Student: The target is an NHL repeat containing protein from Rotaria magnacalcarata: MDNLRYLYVSDTGKYEVRKYQLKDKNGTLVAGGNGQGNGINQLHTPTYIYVDQQQNVYVSDSSNHRVMCCTQGAKQGSVIVGGNGSGAAANQFNGSGALNFDQHGNLYVVDFLNFRVQRFSLK

The starting nanobody, numbered sequentially along its chain, is: QVQLAESGGGLVQPGGSLRLSCSASGGIFDGSALGWYRQAPGKQRELVASIYDLGYVLTNYADSVKGRFTISRDNVEKRVYLEMNNLKPEDTAVYYCNALKNFVLYWGQGTQVTVSS

In silico complex, binder last:
Amino acid sequence: MDNLRYLYVSDTGKYEVRKYQLKDKNGTLVAGGNGQGNGINQLHTPTYIYVDQQQNVYVSDSSNHRVMCCTQGAKQGSVIVGGNGSGAAANQFNGSGALNFDQHGNLYVVDFLNFRVQRFSLK
Amino acid sequence: QVQLAESGGGLVQPGGSLRLSCSASGGIFDGSALGWYRQAPGKQRELVASIYDLGYVLTNYADSVKGRFTISRDNVEKRVYLEMNNLKPEDTAVYYCNALKNFVLYWGQGTQVTVSS
């Protein structure tokens, strides 16, 4: 429930995600912010985010066909699912979209251009 | 009322062209991935083309239609189109418009395309 104290905003035009506290006009960079790209410190199209109770930020980097996880204070993210090129294989997306976790910690990611929702067990 | 409605199907000769249109009502269009599937008799439904606007427009095509079909969208009219050129008998199928929004998949009723002499 970190969102009770912070607002997290994805900015597709700046290729970044920032968090804002009340009265913080500039926010704090939490993902991307190193130009458009597919590096682990970059994002291409950060569309959807999910923030867990440990303030880990999960970003759907839609045009890189991947989901990134950025831990608090880290300088770069890690690819947790996708990132294997665009396609319809089980480890691929074609435009990753909205994401959420179920009560068992499974990650669900919309795979937009394939018109499916994929489920991943993260252990 | 949420609806997808296809139009533009019909009978065409090999080598001919058709333009399919799909109107999206009930707020489906904005924020959706939009696409076309087809189902020929005795075959499974297959993805033909898809489009999504994320600030960058992404498209996808089945290999069998690349270079011949073009998907596009009209944000004012809330329509998605499939321009089908150089049609072949194997393109004969019922064509379905679909949309994916907020984890929900929507389907149209389908329009018949028949390619024969």
């Amino acid at each position: 429930m970190d969102n009770l104290r912070y607002l997290y905003v994805s900015d597709t035009g700046k290729y970044e995600v920032r968090k804002y506290q009340l009265k913080d006009k500039n926010g704090t960079l939490v993902a991307g912010g190193n130009g458009q790209g597919n590096g682990i410190n970059q994002l291409h199209t950060p569309t959807y985010i999910y923030v867990d109770q440990q303030q880990n930020v999960y970003v759907s980097d839609s045009s890189n066909h991947r989901v990134m996880c950025c831990t608090q204070g880290a300088k770069q993210g890690s690819v947790i699912v996708g990132g294997n090129g665009s396609g319809a294989a089980a480890n691929q997306f074609n435009g990753s979209g909205a994401l959420n976790f179920d009560q068992h910690g499974n990650l669900y990611v919309v795979d937009f251009l394939n018109f499916r929702v994929q489920r991943f067990s993260l252990k | 009322q949420v609806q997808l409605a296809e139009s533009g199907g019909g009978l065409v000769q090999p080598g001919g062209s058709l333009r399919l249109s799909c109107s999206a009502s009930g707020g489906i269009f904005d924020g959706s991935a939009l696409g076309w599937y087809r189902q020929a008799p005795g075959k499974q439904r297959e993805l033909v083309a898809s489009i999504y606007d994320l600030g960058y427009v992404l498209t996808n095509y089945a290999d069998s239609v690349k270079g011949r079909f073009t998907i596009s969208r009209d944000n004012v009219e809330k329509r998605v189109y499939l321009e089908m050129n150089n049609l072949k008998p194997e393109d004969t199928a019922v064509y379905y418009c679909n949309a994916l929004k907020n984890f929900v998949l929507y389907w149209g009723q389908g329009t018949q395309v028949t390619v024969s002499s």

Tutor: All structures and binding effects here are computational predictions, with no experimental measurements behind them.

Student: The first step makes S50->N and Y56->F in the binder's CDR2. S50 hydrogen-bonds to the backbone of target L113 and lies against L113 and F115, while Y56 rests on target H44. What happens?

Tutor: Predicted affinity falls, so the starting design remains the running best. The variant has no reliable pose to read contacts from. Asparagine may fit poorly where the small serine reaches the backbone, but the two mutations cannot be judged separately.

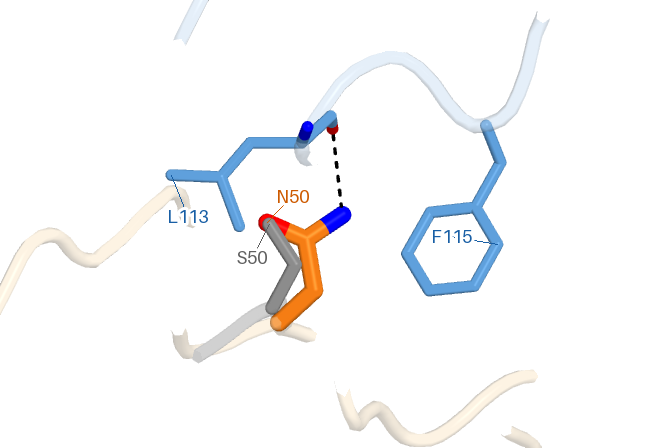
S50->N beside target L113 and F115, with the old side chain in gray, the new one in orange and target residues in blue. Throughout, dashed lines are the polar contacts of just the one model drawn; the text counts only contacts that most of the models share.

Student: What about Y56->K alone, replacing the ring that meets target H44?

Tutor: The modelled interaction is about as strong as before, and the mutation is dropped. K56 only grazes H44, while binder F103 picks up target L99 and Y108. The ring's contact with H44 seems to be worth little.

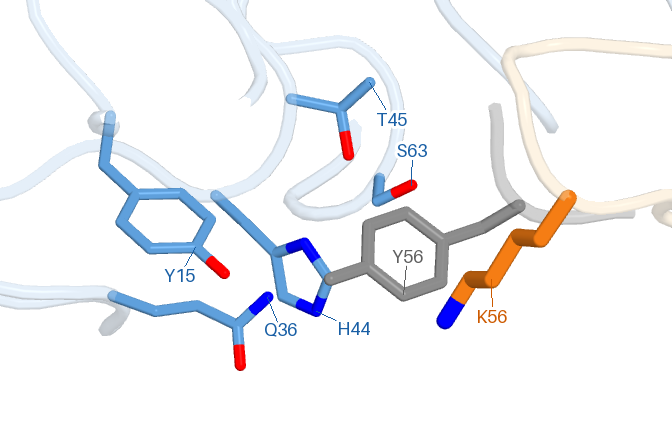
Y56->K with target H44, T45 and S63.

Student: In CDR3, L100 sits against target V110, F112 and F115. How does L100->I fare?

Tutor: It is predicted to stabilize the complex and gives a new running best. I100 has the same partners, and binder F103 again gains target L99 and Y108. Those gains brought no benefit in the previous step, so the contacts alone don't explain the result. Isoleucine branches closer to the backbone and may suit this hydrophobic patch better.

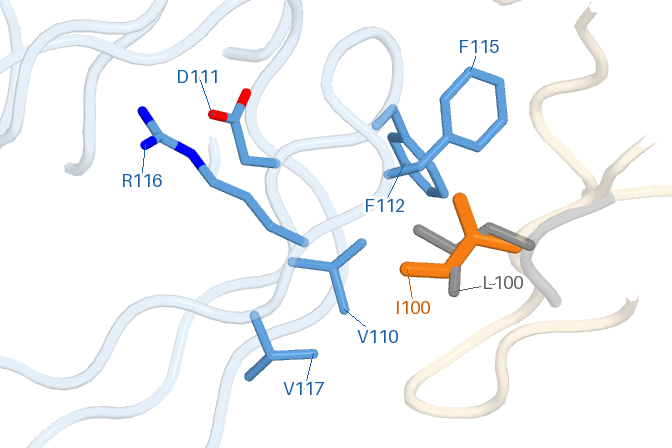
L100->I with target V110, F112 and F115.

Student: Also in CDR3, F103 lies against target A98, L99, Y108, V110 and V117. What does F103->N do?

Tutor: Predicted affinity falls sharply, and F103 stays. No dependable pose emerges. These target strand residues form a largely nonpolar surface, which a short polar amide would probably cover poorly.

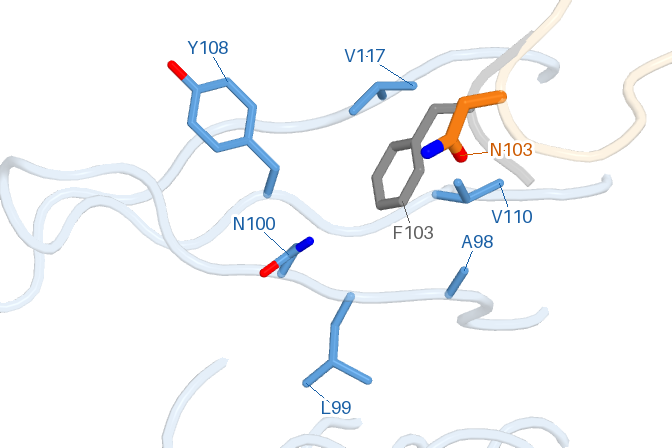
F103->N with target A98, L99, Y108, V110 and V117.

Student: And Y56->L, putting an aliphatic side chain in place of the tyrosine on target H44?

Tutor: Predicted affinity hardly moves, so the running best keeps its tyrosine. L56 makes no consistent contact with the target. As with lysine, giving up the packing on H44 appears to cost little.

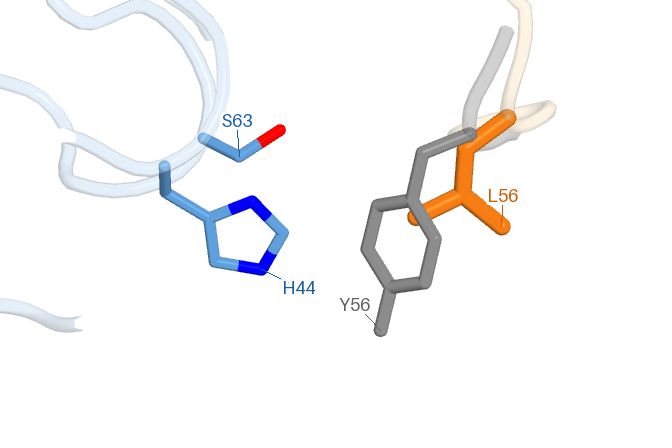
Y56->L with target H44 and S63.

Student: Suppose the ring that covers target A98, L99, Y108, V110 and V117 becomes leucine, F103->L?

Tutor: That is expected to hurt badly, and it is discarded. Its placement on the target is uncertain. Since both leucine and asparagine do poorly, hydrophobicity alone seems insufficient: the site probably needs the reach and flat face of an aromatic ring.

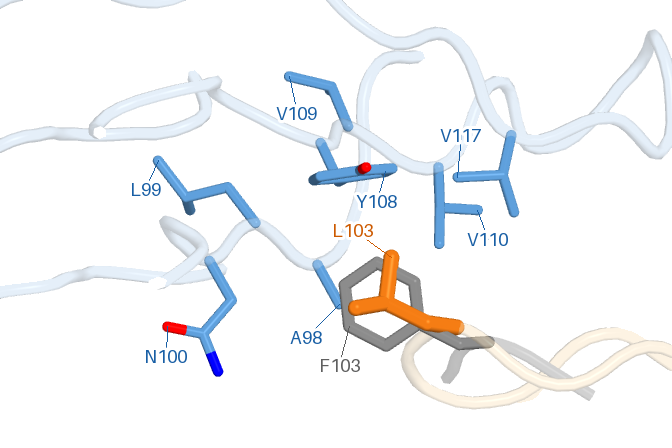
F103->L with target A98, L99, Y108, V110 and V117.

Student: The next step pairs L54->I with Y56->E in CDR2. L54 touches target T45, T47 and S62, and Y56 still leans on H44. What is the result?

Tutor: The modelled interaction gets stronger, and both mutations join the running best. I54 keeps T45 and T47 but leaves S62, E56 hydrogen-bonds to target S63, and binder Y52 gains target L113. A carboxylate plausibly suits this polar area, accepting a hydrogen bond where lysine and leucine made none. Neither mutation is tested alone, though, so the credit belongs to the pair.

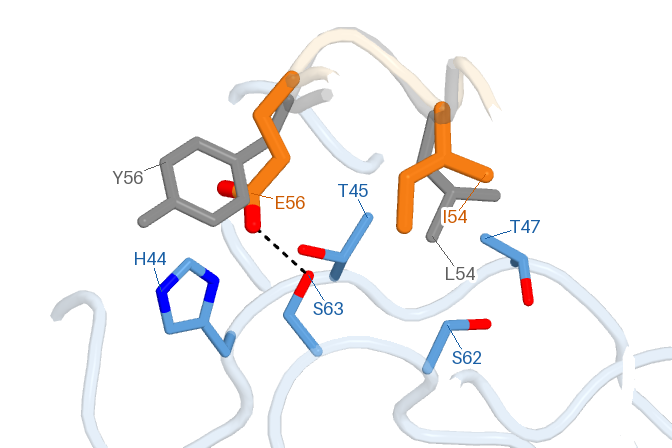
L54->I and Y56->E with target H44, T45, T47, S62 and S63.

Student: T59, in CDR2, only brushes target L113. What comes of T59->G?

Tutor: It is predicted to destabilize the complex, so threonine is retained. G59 brushes L113 just as lightly, leaving the loss unexplained by contacts. Glycine may loosen the backbone next to binder L58, which rests on L113.

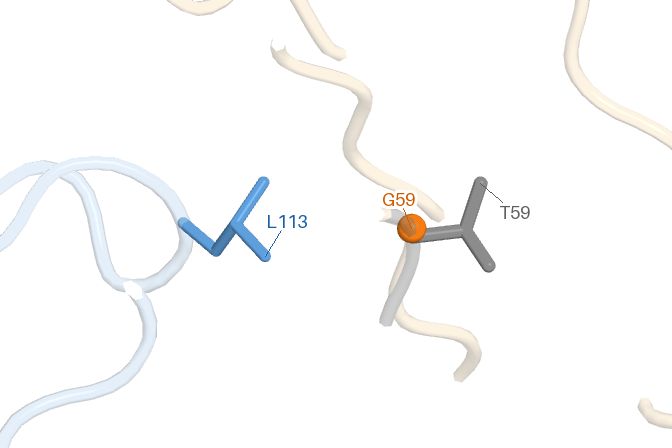
T59->G with target L113.

Student: I100 nestles against target V110, F112 and F115. How about I100->Y?

Tutor: Predicted affinity falls, and isoleucine stays. Y100 holds on to F115 only. Binder Y52 loses target L113, and binder F103 loses target A98 and L99. New contacts from binder A33 to target F115 and from binder N60 to target N94 apparently don't compensate. The bulky ring likely shifts the surrounding interface.

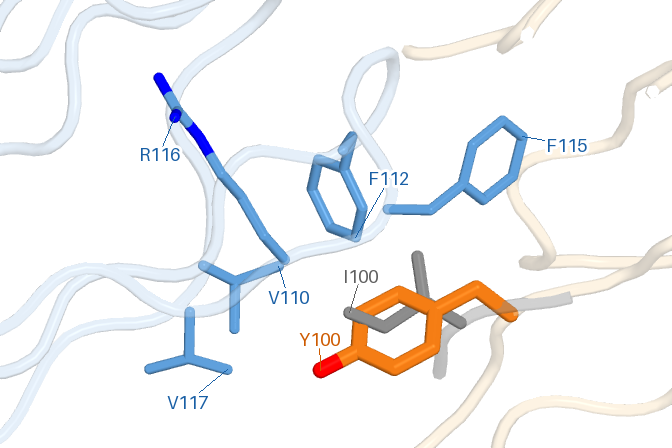
I100->Y with target V110, F112 and F115.

Student: What if I54, which meets target T45 and T47, is shortened by I54->V?

Tutor: The modelled interaction is essentially unchanged, and I54 remains. Valine reaches the same threonines, suggesting that isoleucine's extra carbon adds little.

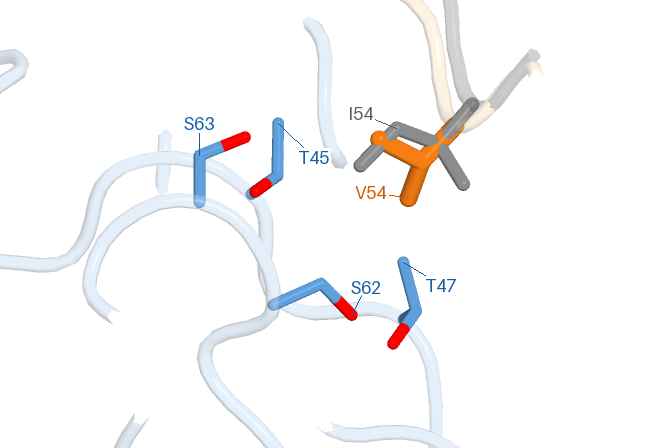
I54->V with target T45 and T47.

Student: In the running best, F103 contacts target A98, L99, N100, Y108, V110 and V117. What does F103->W bring?

Tutor: It is expected neither to help nor to hurt, so phenylalanine is kept. W103 covers the same residues. Together with the asparagine and leucine results, this points to a need for an aromatic ring, with no reward for a larger one.

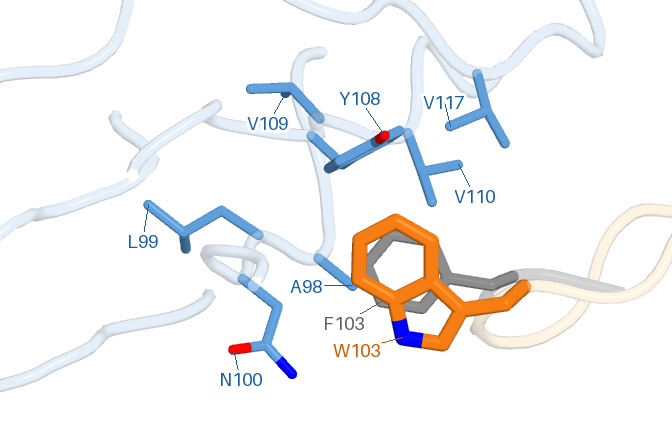
F103->W with target A98, L99, N100, Y108, V110 and V117.

Student: Now come A33->K in CDR1 and A99->K in CDR3. Binder A33 sits against target F112, and binder A99 makes glancing contact with target F115. How does the pair do?

Tutor: It is predicted to destabilize the complex severely, and neither lysine is carried forward. The variant cannot be placed with confidence. Long, charged side chains probably fit badly so close to the target's phenylalanines, though either mutation could be responsible.

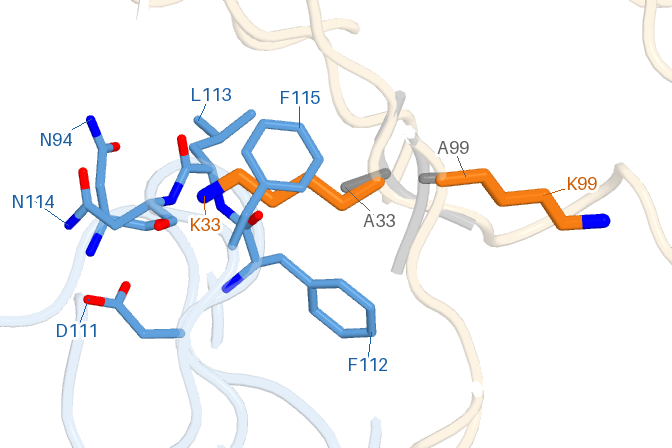
A33->K and A99->K, laid onto the earlier design's pose, with target F112, L113 and F115.

Student: And A33->T by itself, at that contact with target F112?

Tutor: The modelled interaction gets much weaker, so alanine stays, and again there is no trustworthy pose. If even threonine costs this much, position 33 likely has little room for a bigger or more polar group. That could also account for the lysine pair's result, although A99->K remains untested alone.

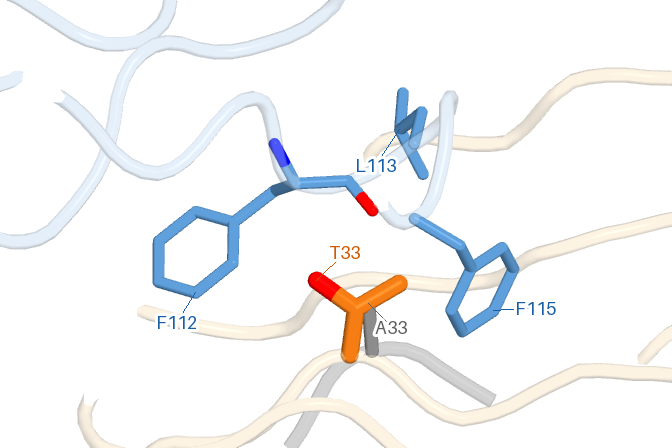
A33->T with target F112, L113 and F115.

Student: Y52, in CDR2, rests on target F112 and L113. What follows from Y52->W?

Tutor: Predicted affinity rises, making this the running best. W52 keeps F112 and L113 and extends to target Y48, S62, G95 and S96. The broader indole seems to fill space that tyrosine left open, lying over small loop residues and reaching another aromatic ring.

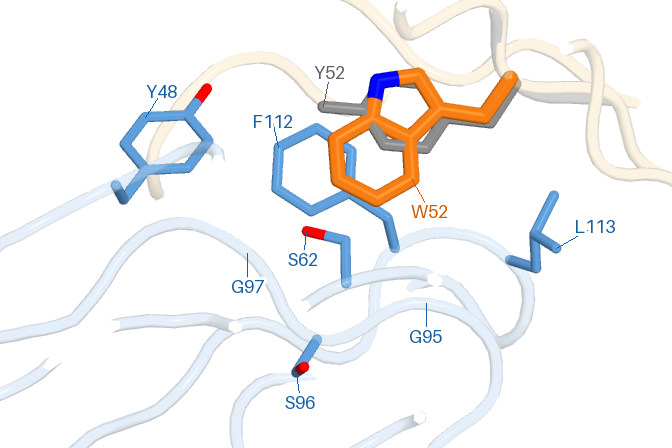
Y52->W with target Y48, S62, G95, S96, F112 and L113.

Student: What about L34->F with I100->V? L34, in CDR1, scarcely meets target F115, while I100 contacts V110, F112 and F115.

Tutor: Predicted affinity stays about level, and the pair is set aside. F34 is still marginal to F115, V100 loses V110, and binder W52 gains target T47. Both mutations may be tolerated, or their effects may offset each other.

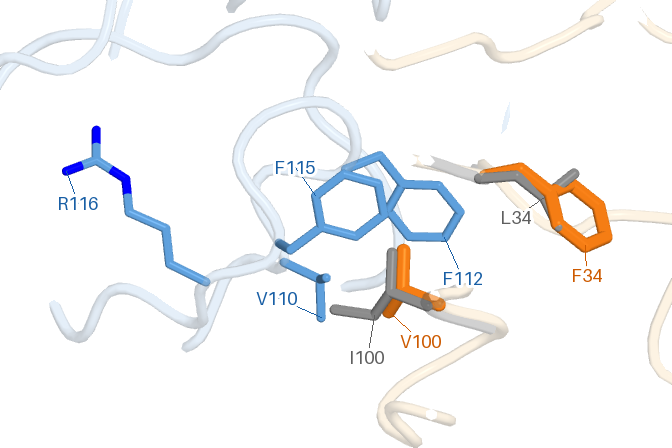
L34->F and I100->V with target V110, F112 and F115.

Student: And I100->V with L105->F? I100 has those same partners, and L105, also in CDR3, lies on target F115.

Tutor: The complex is predicted to be about as stable as before, so the running best stands. V100 again loses V110, while F105 adds target R116 and V117 to F115. Binder W52 gains target T47, the backbone of binder N102 hydrogen-bonds to target Y48, and binder F103 loses V117. The new ring may largely be taking over contact from its neighbours.

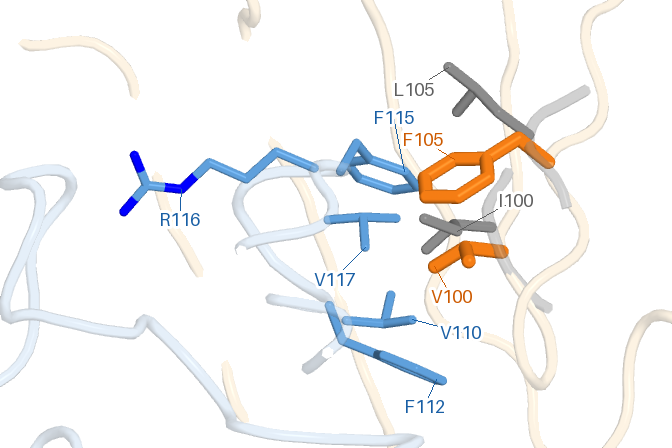
I100->V and L105->F with target V110, F112, F115, R116 and V117.

Student: Which design comes out best overall?

Tutor: The one carrying Y52->W, L54->I, Y56->E and L100->I. Its predicted affinity is far above that of the start, and its interface is modelled with confidence. Its sequence is: QVQLAESGGGLVQPGGSLRLSCSASGGIFDGSALGWYRQAPGKQRELVASIWDIGEVLTNYADSVKGRFTISRDNVEKRVYLEMNNLKPEDTAVYYCNAIKNFVLYWGQGTQVTVSS

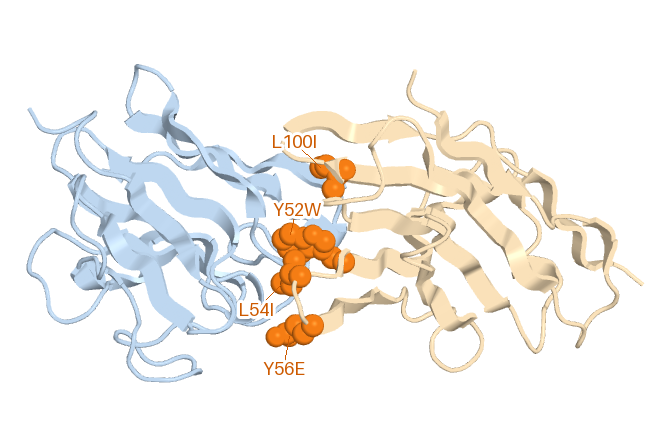
The whole final complex, with the target in pale blue, the binder in pale orange and the side chains that differ from the start as orange spheres.

Student: What does this target want from a binder?

Tutor: The predictions favor close nonpolar packing around target F112, L113 and F115. Binder A33, W52 and I100 meet F112, while S50 and L58 join W52 on L113, with S50 bonding to its backbone. Target F115 is surrounded by S50, the framework residues Y37 and L47, and CDR3's N98, I100 and L105.

At binder position 33, they favor tiny alanine, and at 52, broad tryptophan. Position 100 does best with a compact branched chain such as isoleucine, and 103 with phenylalanine or tryptophan over the target's strands. On the polar side, they favor isoleucine or valine at 54 against target T45 and T47, together with glutamate at 56, which in the final model hydrogen-bonds to target H44, T45 and S63.

They argue against enlarging binder A33, removing the ring at 103, and placing tyrosine at 100 or glycine at 59. Replacing S50 or putting lysine at 99 also looks risky, though each is seen only alongside another mutation.